Researcher: The surface in question is a patch of helix, strand and adjoining loops on putative uridine kinase C227.14 from Schizosaccharomyces pombe. The binder is a nanobody, numbered sequentially along its chain.

Target: MALQVDAPDVSSYDELYNRAVELLKHQQRVLIGLAGGPGSGKSTLCAILAKAWNERFGSEIVKIIPMDGFHYSLEELDRFDNPEKARALRGAEWTFDADLFYSLVRLMKKITDRELYAPSFDHAIGDPVVDDICVEPKNRILIFEGNYLLLNKPPWSDACKLYDIKAYLPVEHSVARARVAHRHLVSGLCATEEEAIERTDRNDMINLTFVEKNMVTPDIVLQQLRLKTVKTSSL

Starting nanobody: QWQLVESGGGLVQAGGSLRLSCTASGFTFSRYYMGWYRQTAGNEREWVAFITWGGKTTYADSVKGRFTISRDNAKNTVYLQMNSLKPEDTAVYYCAKLGYDEAFDYWGQGTPVTVSS

Here is the predicted structure of the unmutated complex.
């Protein structure tokens, strides 16, 4: 399979595809754990891969399950010992319901002959939406994607034993910092560029470093997408 | 620790109805799939029904149209309404918290259901 991506080397994407297809010869469902820190571009890459693979197969063989749906809700964070800290540091590993995530991975590995559901995250509401993602028997390749999927800490590390393929998308820190700060500004989370950079350094870059220092060895290290800088004359 | 306690089983004539209940404690009930399984002597446990976090339901073909699973998150309780019962529905019925407990042998004591012809 040849992926149409704006990158000079796509051999790692082809390797991921070829390993998944080989496993499909012997099992109904293949689970891919695709990790990358904040600003890695993992969500964009997963969307590109899923589209390309589904088009090639002529069906929705790939389903993406983002870890974002497993955030504790704002109501749940308000029940923490320090709710202000929990909301301020949302995105840190401990602000996700890792036990529920692990339970879902186990369920979807074991039950392949009926519809199952996973939560999503609604950025407009700022909270999870239960039962928003439908996983069907035809979805034979599940790509779980998120910051902490390969974290060497239970129960994340227990989930790693269930992925058929562990993939990691590394990112240079300066690139991650710029991407995340821009996202905070565009989303309206931060009002100024200075505020966005400070928040990125105080939260997201700490989380990136935590992932890099505490992950299990991946099976495949993915090439980073070459993202073109978009400059519009209207801005 | 968390617990699952089944109740509501009993003896019933074919064509009759029973409502099973399962009360949960020790975990955030609303965040998990709940399910019912059943087991006859000498056989493996058989899946009967699932209910998702949001209340979507799925049934085994052998009970579809006759059994209804529901949940009351305020009471931490899941129900199985069993109508048009047949002798082949005779089994011990178990409640399960799915996706977390399947790797461990965590099942309640079950509630026996006997359907006489």
């Amino acid at each position: 399979m040849a992926l149409q991506v704006d990158a000079p080397d796509v051999s790692s994407y082809d390797e991921l595809y070829n390993r998944a297809v080989e496993l499909l010869k012997h099992q109904q469902r293949v689970l891919i754990g695709l990790a990358g820190g904040p600003g890695s571009g993992k969500s964009t890459l997963c969307a590109i891969l899923a589209k390309a693979w589904n088009e090639r197969f002529g069906s929705e063989i790939v389903k993406i399950i983002p870890m974002d749906g497993f955030h504790y809700s704002l109501e749940e964070l308000d029940r923490f010992d320090n709710p202000e800290k929990a909301r301020a540091l949302r995105g840190a590993e401990w602000t996700f319901d890792a036990d529920l995530f692990y339970s879902l991975v186990r369920l979807m590995k074991k039950i392949t002959d009926r519809e199952l559901y996973a939560p999503s995250f609604d950025h407009a509401i700022g909270d999870p939406v239960v039962d928003d993602i439908c996983v069907e028997p035809k979805n034979r390749i599940l790509i779980f994607e998120g910051n902490y999927l390969l974290l060497n800490k239970p129960p994340w590390s227990d989930a790693c034993k269930l992925y058929d393929i562990k993939a990691y998308l590394p990112v240079e820190h300066s690139v991650a910092r710029a991407r995340v700060a821009h996202r905070h500004l565009v989303s309206g989370l931060c009002a100024t560029e200075e505020e966005a950079i400070e928040r990125t350094d105080r939260n997201d870059m700490i989380n990136l470093t935590f992932v890099e220092k505490n992950m299990v060895t991946p099976d495949i290290v993915l090439q980073q997408l070459r993202l073109k800088t978009v400059k519009t004359s209207s801005l | 620790q968390w617990q699952l306690v089944e109740s509501g089983g009993g003896l019933v004539q074919a064509g009759g109805s029973l409502r099973l209940s399962c009360t949960a404690s020790g975990f955030t009930f609303s965040r998990y799939y709940m399910g019912w399984y059943r087991q006859t002597a000498g056989n493996e446990r058989e899946w009967v029904a699932f209910i998702t976090w949001g209340g979507k339901t799925t049934y085994a073909d052998s009970v579809k149209g006759r059994f209804t699973i529901s949940r009351d998150n305020a009471k931490n309780t899941v129900y199985l309404q069993m109508n048009s019962l047949k002798p082949e529905d005779t089994a011990v019925y178990y409640c399960a918290k799915l996706g977390y407990d399947e790797a461990f042998d965590y099942w309640g004591q079950g509630t026996p259901v006997t359907v006489s012809s």

Modeller: All structures and outcomes here are computed predictions, with no experimental measurement behind them. The starting nanobody has no reliable placement on the target.

Researcher: Would the T52K/G54T/G99N/Y100K/E102D variant hurt its predicted grip?

Modeller: No, predicted binding stays equally poor. These CDR2 and CDR3 replacements add two lysines without settling the pose, and the start remains the incumbent.

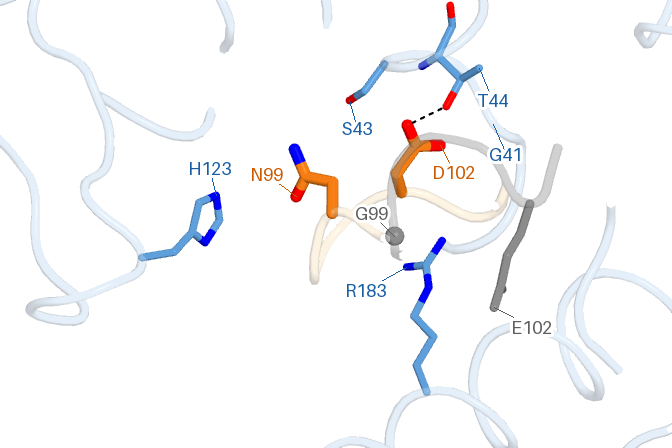
E102D and G99N near target Ser43, His123 and Arg183, with the old binder laid onto the new pose, old side chains gray, new ones orange and target residues blue. These views use one predicted model apiece and draw its polar contacts as dashes; the text follows the consensus of the predictions, so the two can differ.

Researcher: Is W53R/G55R/K56F predicted to bind more tightly than the incumbent?

Modeller: No, it should bind just as poorly. Two arginines and a phenylalanine in CDR2 leave the placement uncertain, and none is kept.

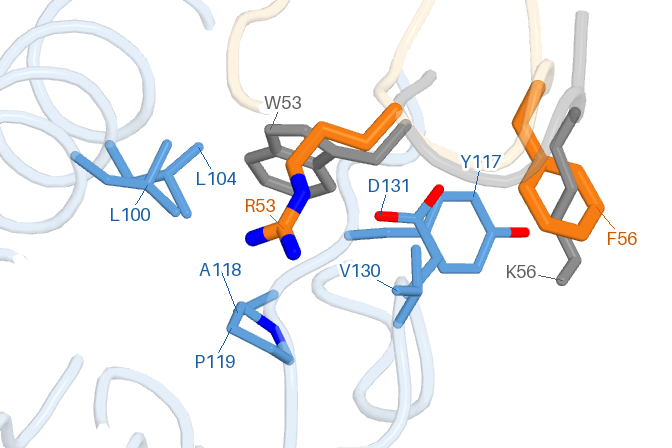
W53R and K56F with target Leu100, Leu104, Tyr117 and Asp131.

Researcher: Is the target expected to be held less tightly after L98I/G99D/D101E/E102G/A103S?

Modeller: No, more tightly in the prediction, making this the incumbent. The replacements shift glycine and negative charge along CDR3, but the pose remains too uncertain to explain the gain.

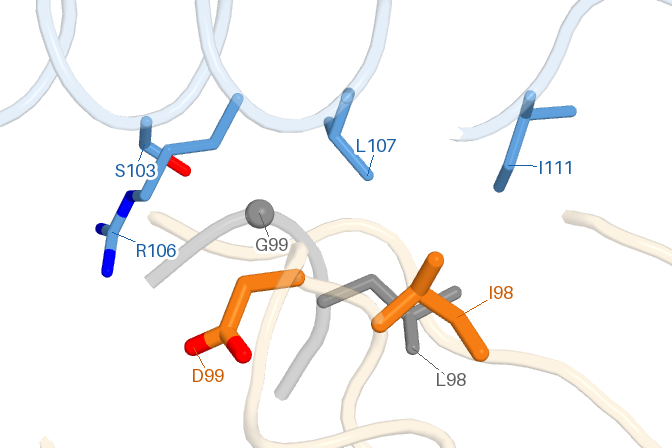
G99D and L98I with target Ser103, Arg106, Leu107 and Ile111.

Researcher: Would Y100E hurt the modelled grip?

Modeller: Yes, predicted binding weakens, so the incumbent stands. Trading an aromatic ring for a carboxylate between binder Asp99 and Glu101 may crowd negative charges, though no dependable contacts support that.

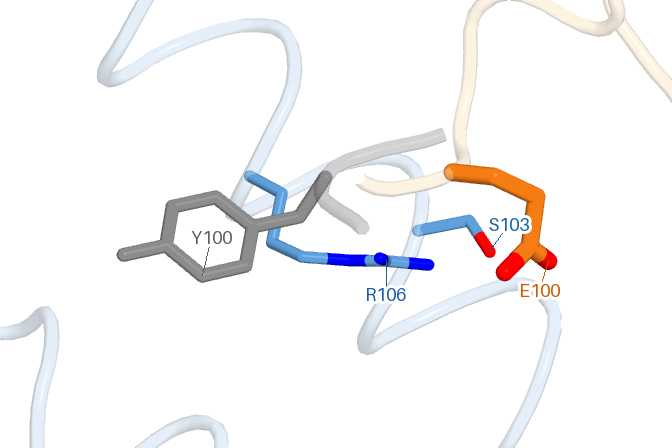
Y100E near target Ser103 and Arg106, with the old binder laid onto the new pose.

Researcher: Is K97A predicted to bind more tightly than the incumbent?

Modeller: No, it should bind about as tightly, and it is not kept. The small alanine at the base of CDR3 makes no consistent contact with the target.

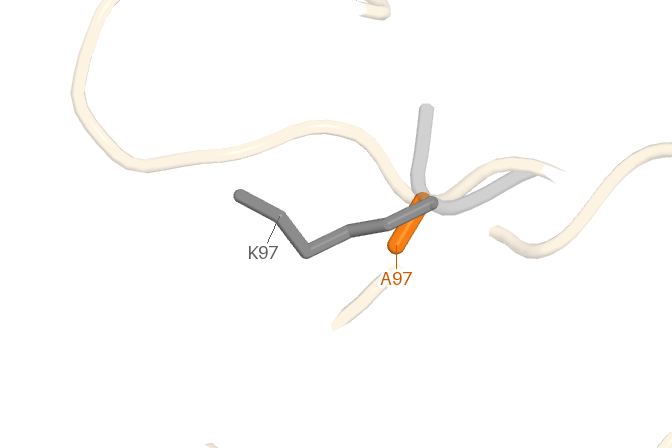
K97A, with no target residue close enough to draw.

Researcher: Is a looser hold expected after D99P/Y100E?

Modeller: No, a tighter one is predicted, and both replacements carry forward. A defined pose appears, with binder Pro99 against target Ser103, Arg106 and Leu107, and binder Glu100 grazing that arginine. Only the proline separates this from the weaker Y100E variant, so its ring probably helps by stiffening CDR3 and fitting against the helix.

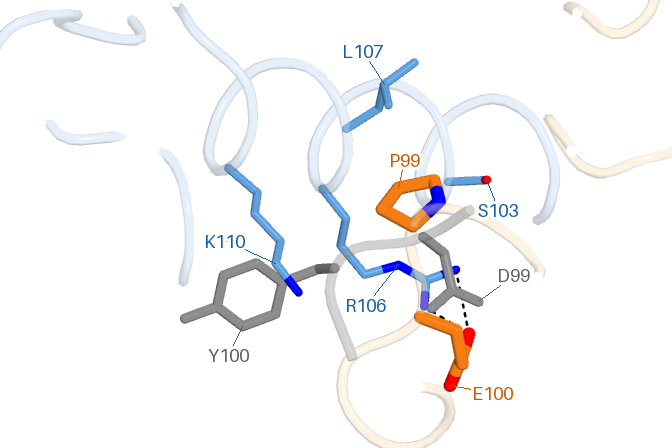
D99P and Y100E with target Ser103, Arg106, Leu107 and Lys110.

Researcher: Would P99Y/E101S hurt the predicted grip?

Modeller: Yes, modelled binding weakens, and the pair is dropped. Binder Pro99 rests on the helix in the incumbent, while Glu101 only brushes target Arg106; after replacement, the pose is uncertain. Exchanging compact proline for bulky tyrosine is the likelier cause, but it is not isolated.

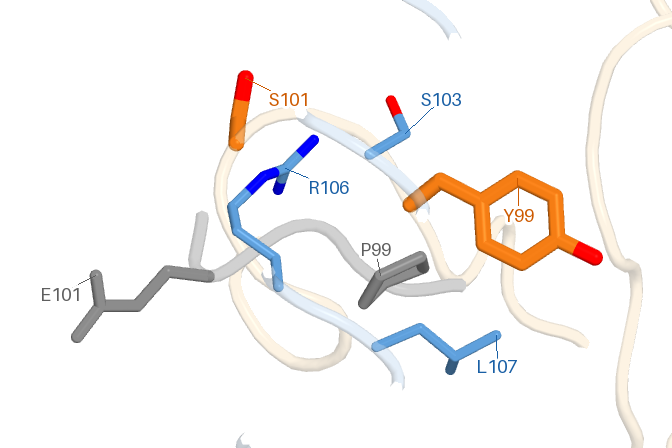
P99Y and E101S with target Ser103, Arg106 and Leu107.

Researcher: Is W53T/K56W/P99I predicted to bind more tightly than the incumbent?

Modeller: No, far less tightly in the prediction. The incumbent, which stays, lays Trp53 on target Leu100 and Leu104, and Lys56 along target Tyr117 and Asp131. The variant has no dependable pose. Threonine may cover the leucines poorly, tryptophan lacks lysine's charge, and isoleucine lacks proline's backbone restraint; any could contribute.

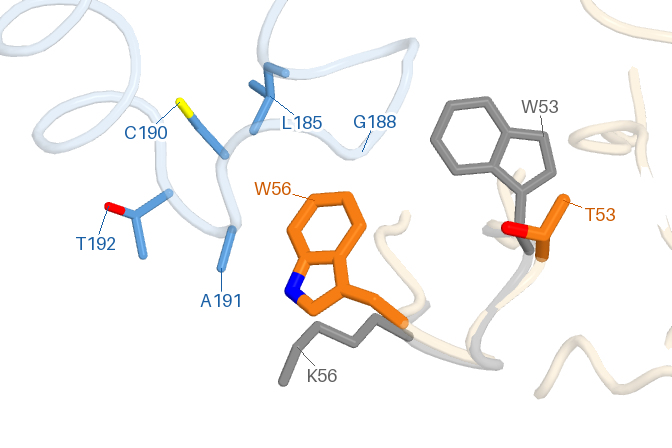
K56W and W53T near target Leu185, Cys190 and Thr192, with the old binder laid onto the new pose.

Researcher: Is the target expected to be bound less tightly after R31N/F50D/G54K/P99T?

Modeller: Yes, much weaker binding is predicted, so nothing is kept. In the incumbent, Arg31 forms a salt bridge with target Asp97, Phe50 nestles against target Ile111, Arg114 and Leu116, and Gly54 makes a backbone hydrogen bond to target Asp131. Replacing these and Pro99 leaves no clear placement. Aspartate seems ill suited to Phe50's largely greasy surroundings, but the four effects cannot be separated.

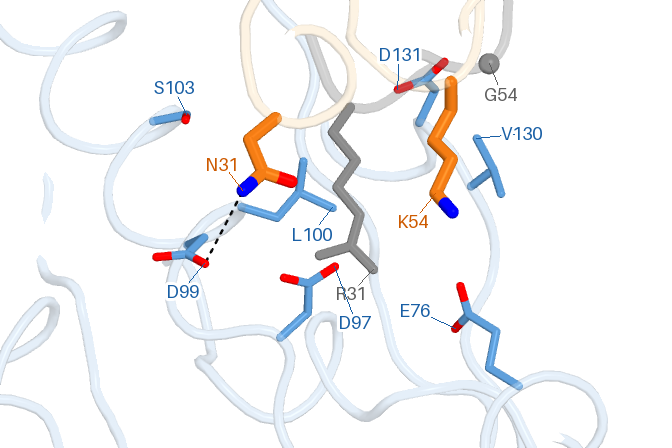
R31N and G54K with target Asp97, Leu100, Val130 and Asp131.

Researcher: Would T58I/K97A/E101P/S103E/F104Y hurt the modelled grip?

Modeller: No, predicted binding improves greatly, giving a new incumbent. Binder Thr58 only skims target Arg114, Glu115 and Tyr117, whereas the more hydrophobic Ile58 sits against the last two. Binder Glu100 also gains a backbone hydrogen bond to target Arg106.

None of the new CDR3 residues consistently touches the target. Binder position 101 gives up its light touch on target Arg106, position 104 leaves target Lys110, and Pro99 leaves target Leu107. Better CDR2 packing and a loop reshaped by Pro101 are both plausible reasons, but neither can take sole credit.

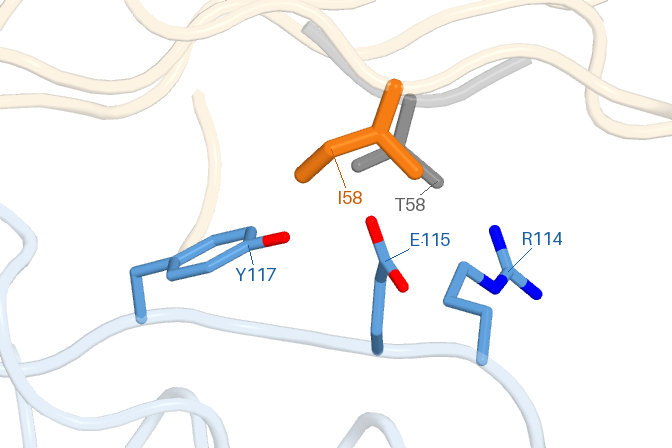
T58I with target Arg114, Glu115 and Tyr117.

Researcher: Is S30R/A97T/E103D predicted to bind more tightly than that incumbent?

Modeller: No, weaker binding is predicted, and it is set aside. Binder Arg30 forms a salt bridge with target Glu76 that serine lacks, while binder positions 97 and 103 stay off the interface. The contacts do not explain the loss.

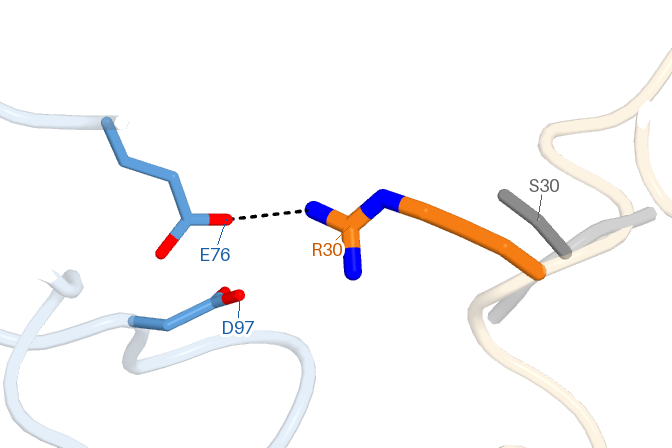
S30R with target Glu76 and Asp97.

Researcher: Is a looser hold expected after F50W/E103D?

Modeller: Yes, a far looser one is predicted, so the incumbent stays. Binder Trp50 meets the same three target residues as Phe50, and Asp103 still meets none consistently. Binder Arg31 even gains contacts with target Asp99 and Ser103, and Pro99 regains target Leu107. Perhaps the larger ring fits awkwardly, or the shorter Asp103, shared with the previous variant, disturbs CDR3.

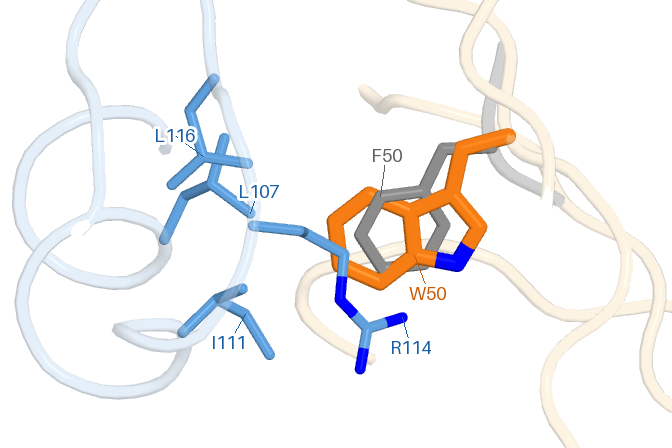
F50W with target Leu107, Ile111, Arg114 and Leu116.

Researcher: Would W53Y/K56F hurt the predicted grip?

Modeller: Yes, modelled binding weakens sharply, and both are discarded. The pose becomes uncertain. Tyrosine may cover target Leu100 and Leu104 less well than tryptophan, and phenylalanine removes a positive charge beside target Asp131.

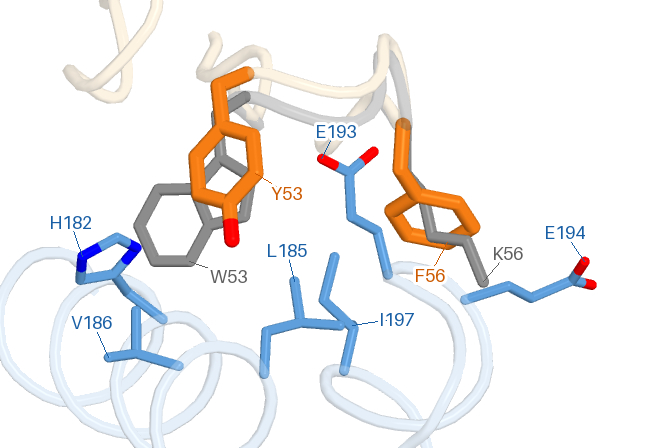
W53Y and K56F near target His182, Leu185 and Ile197, with the old binder laid onto the new pose.

Researcher: Is G102T/E103G predicted to bind more tightly than the incumbent?

Modeller: No, it should bind about as tightly, and it is not adopted. A glancing contact with target Arg106 passes from binder position 102 to 103, suggesting that both are peripheral.

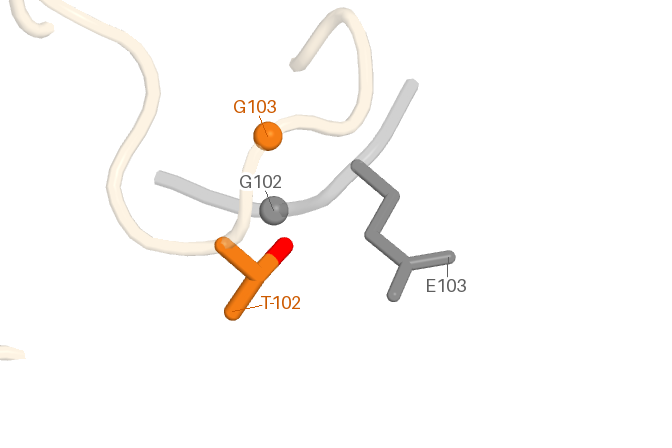
G102T and E103G, with no target residue close enough to draw.

Researcher: Which design is best overall?

Modeller: The incumbent formed by T58I/K97A/E101P/S103E/F104Y, which has a confidently modelled interface and far better predicted binding than the start.

Its sequence: QWQLVESGGGLVQAGGSLRLSCTASGFTFSRYYMGWYRQTAGNEREWVAFITWGGKTIYADSVKGRFTISRDNAKNTVYLQMNSLKPEDTAVYYCAAIPEPGEYDYWGQGTPVTVSS

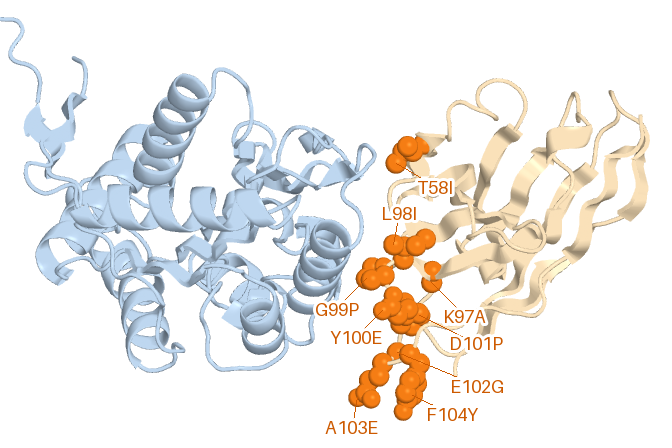
The final complex, with the target pale blue, the binder pale orange and side chains that differ from the start as orange spheres.

Researcher: What does this target want from a binder?

Modeller: The predictions favor hydrophobic cover: binder Trp53 on target Leu100 and Leu104, Phe50 on target Ile111 and Leu116, Tyr33 and Ile98 on target Leu107, and Ile58 on target Tyr117. Compact Pro99 fits the helix. Polar partners complete the patch, with binder Arg31 pairing with target Asp97, Glu100 with target Lys110, and Thr52 and Lys56 meeting target Asp131.

They disfavor variants that replace binder Phe50, Trp53, Lys56 or Pro99 once the pose is established, even when one aromatic replaces another, although that evidence comes from combined replacements. Avoid choosing by added contacts alone, since a new salt bridge can accompany weaker predicted binding.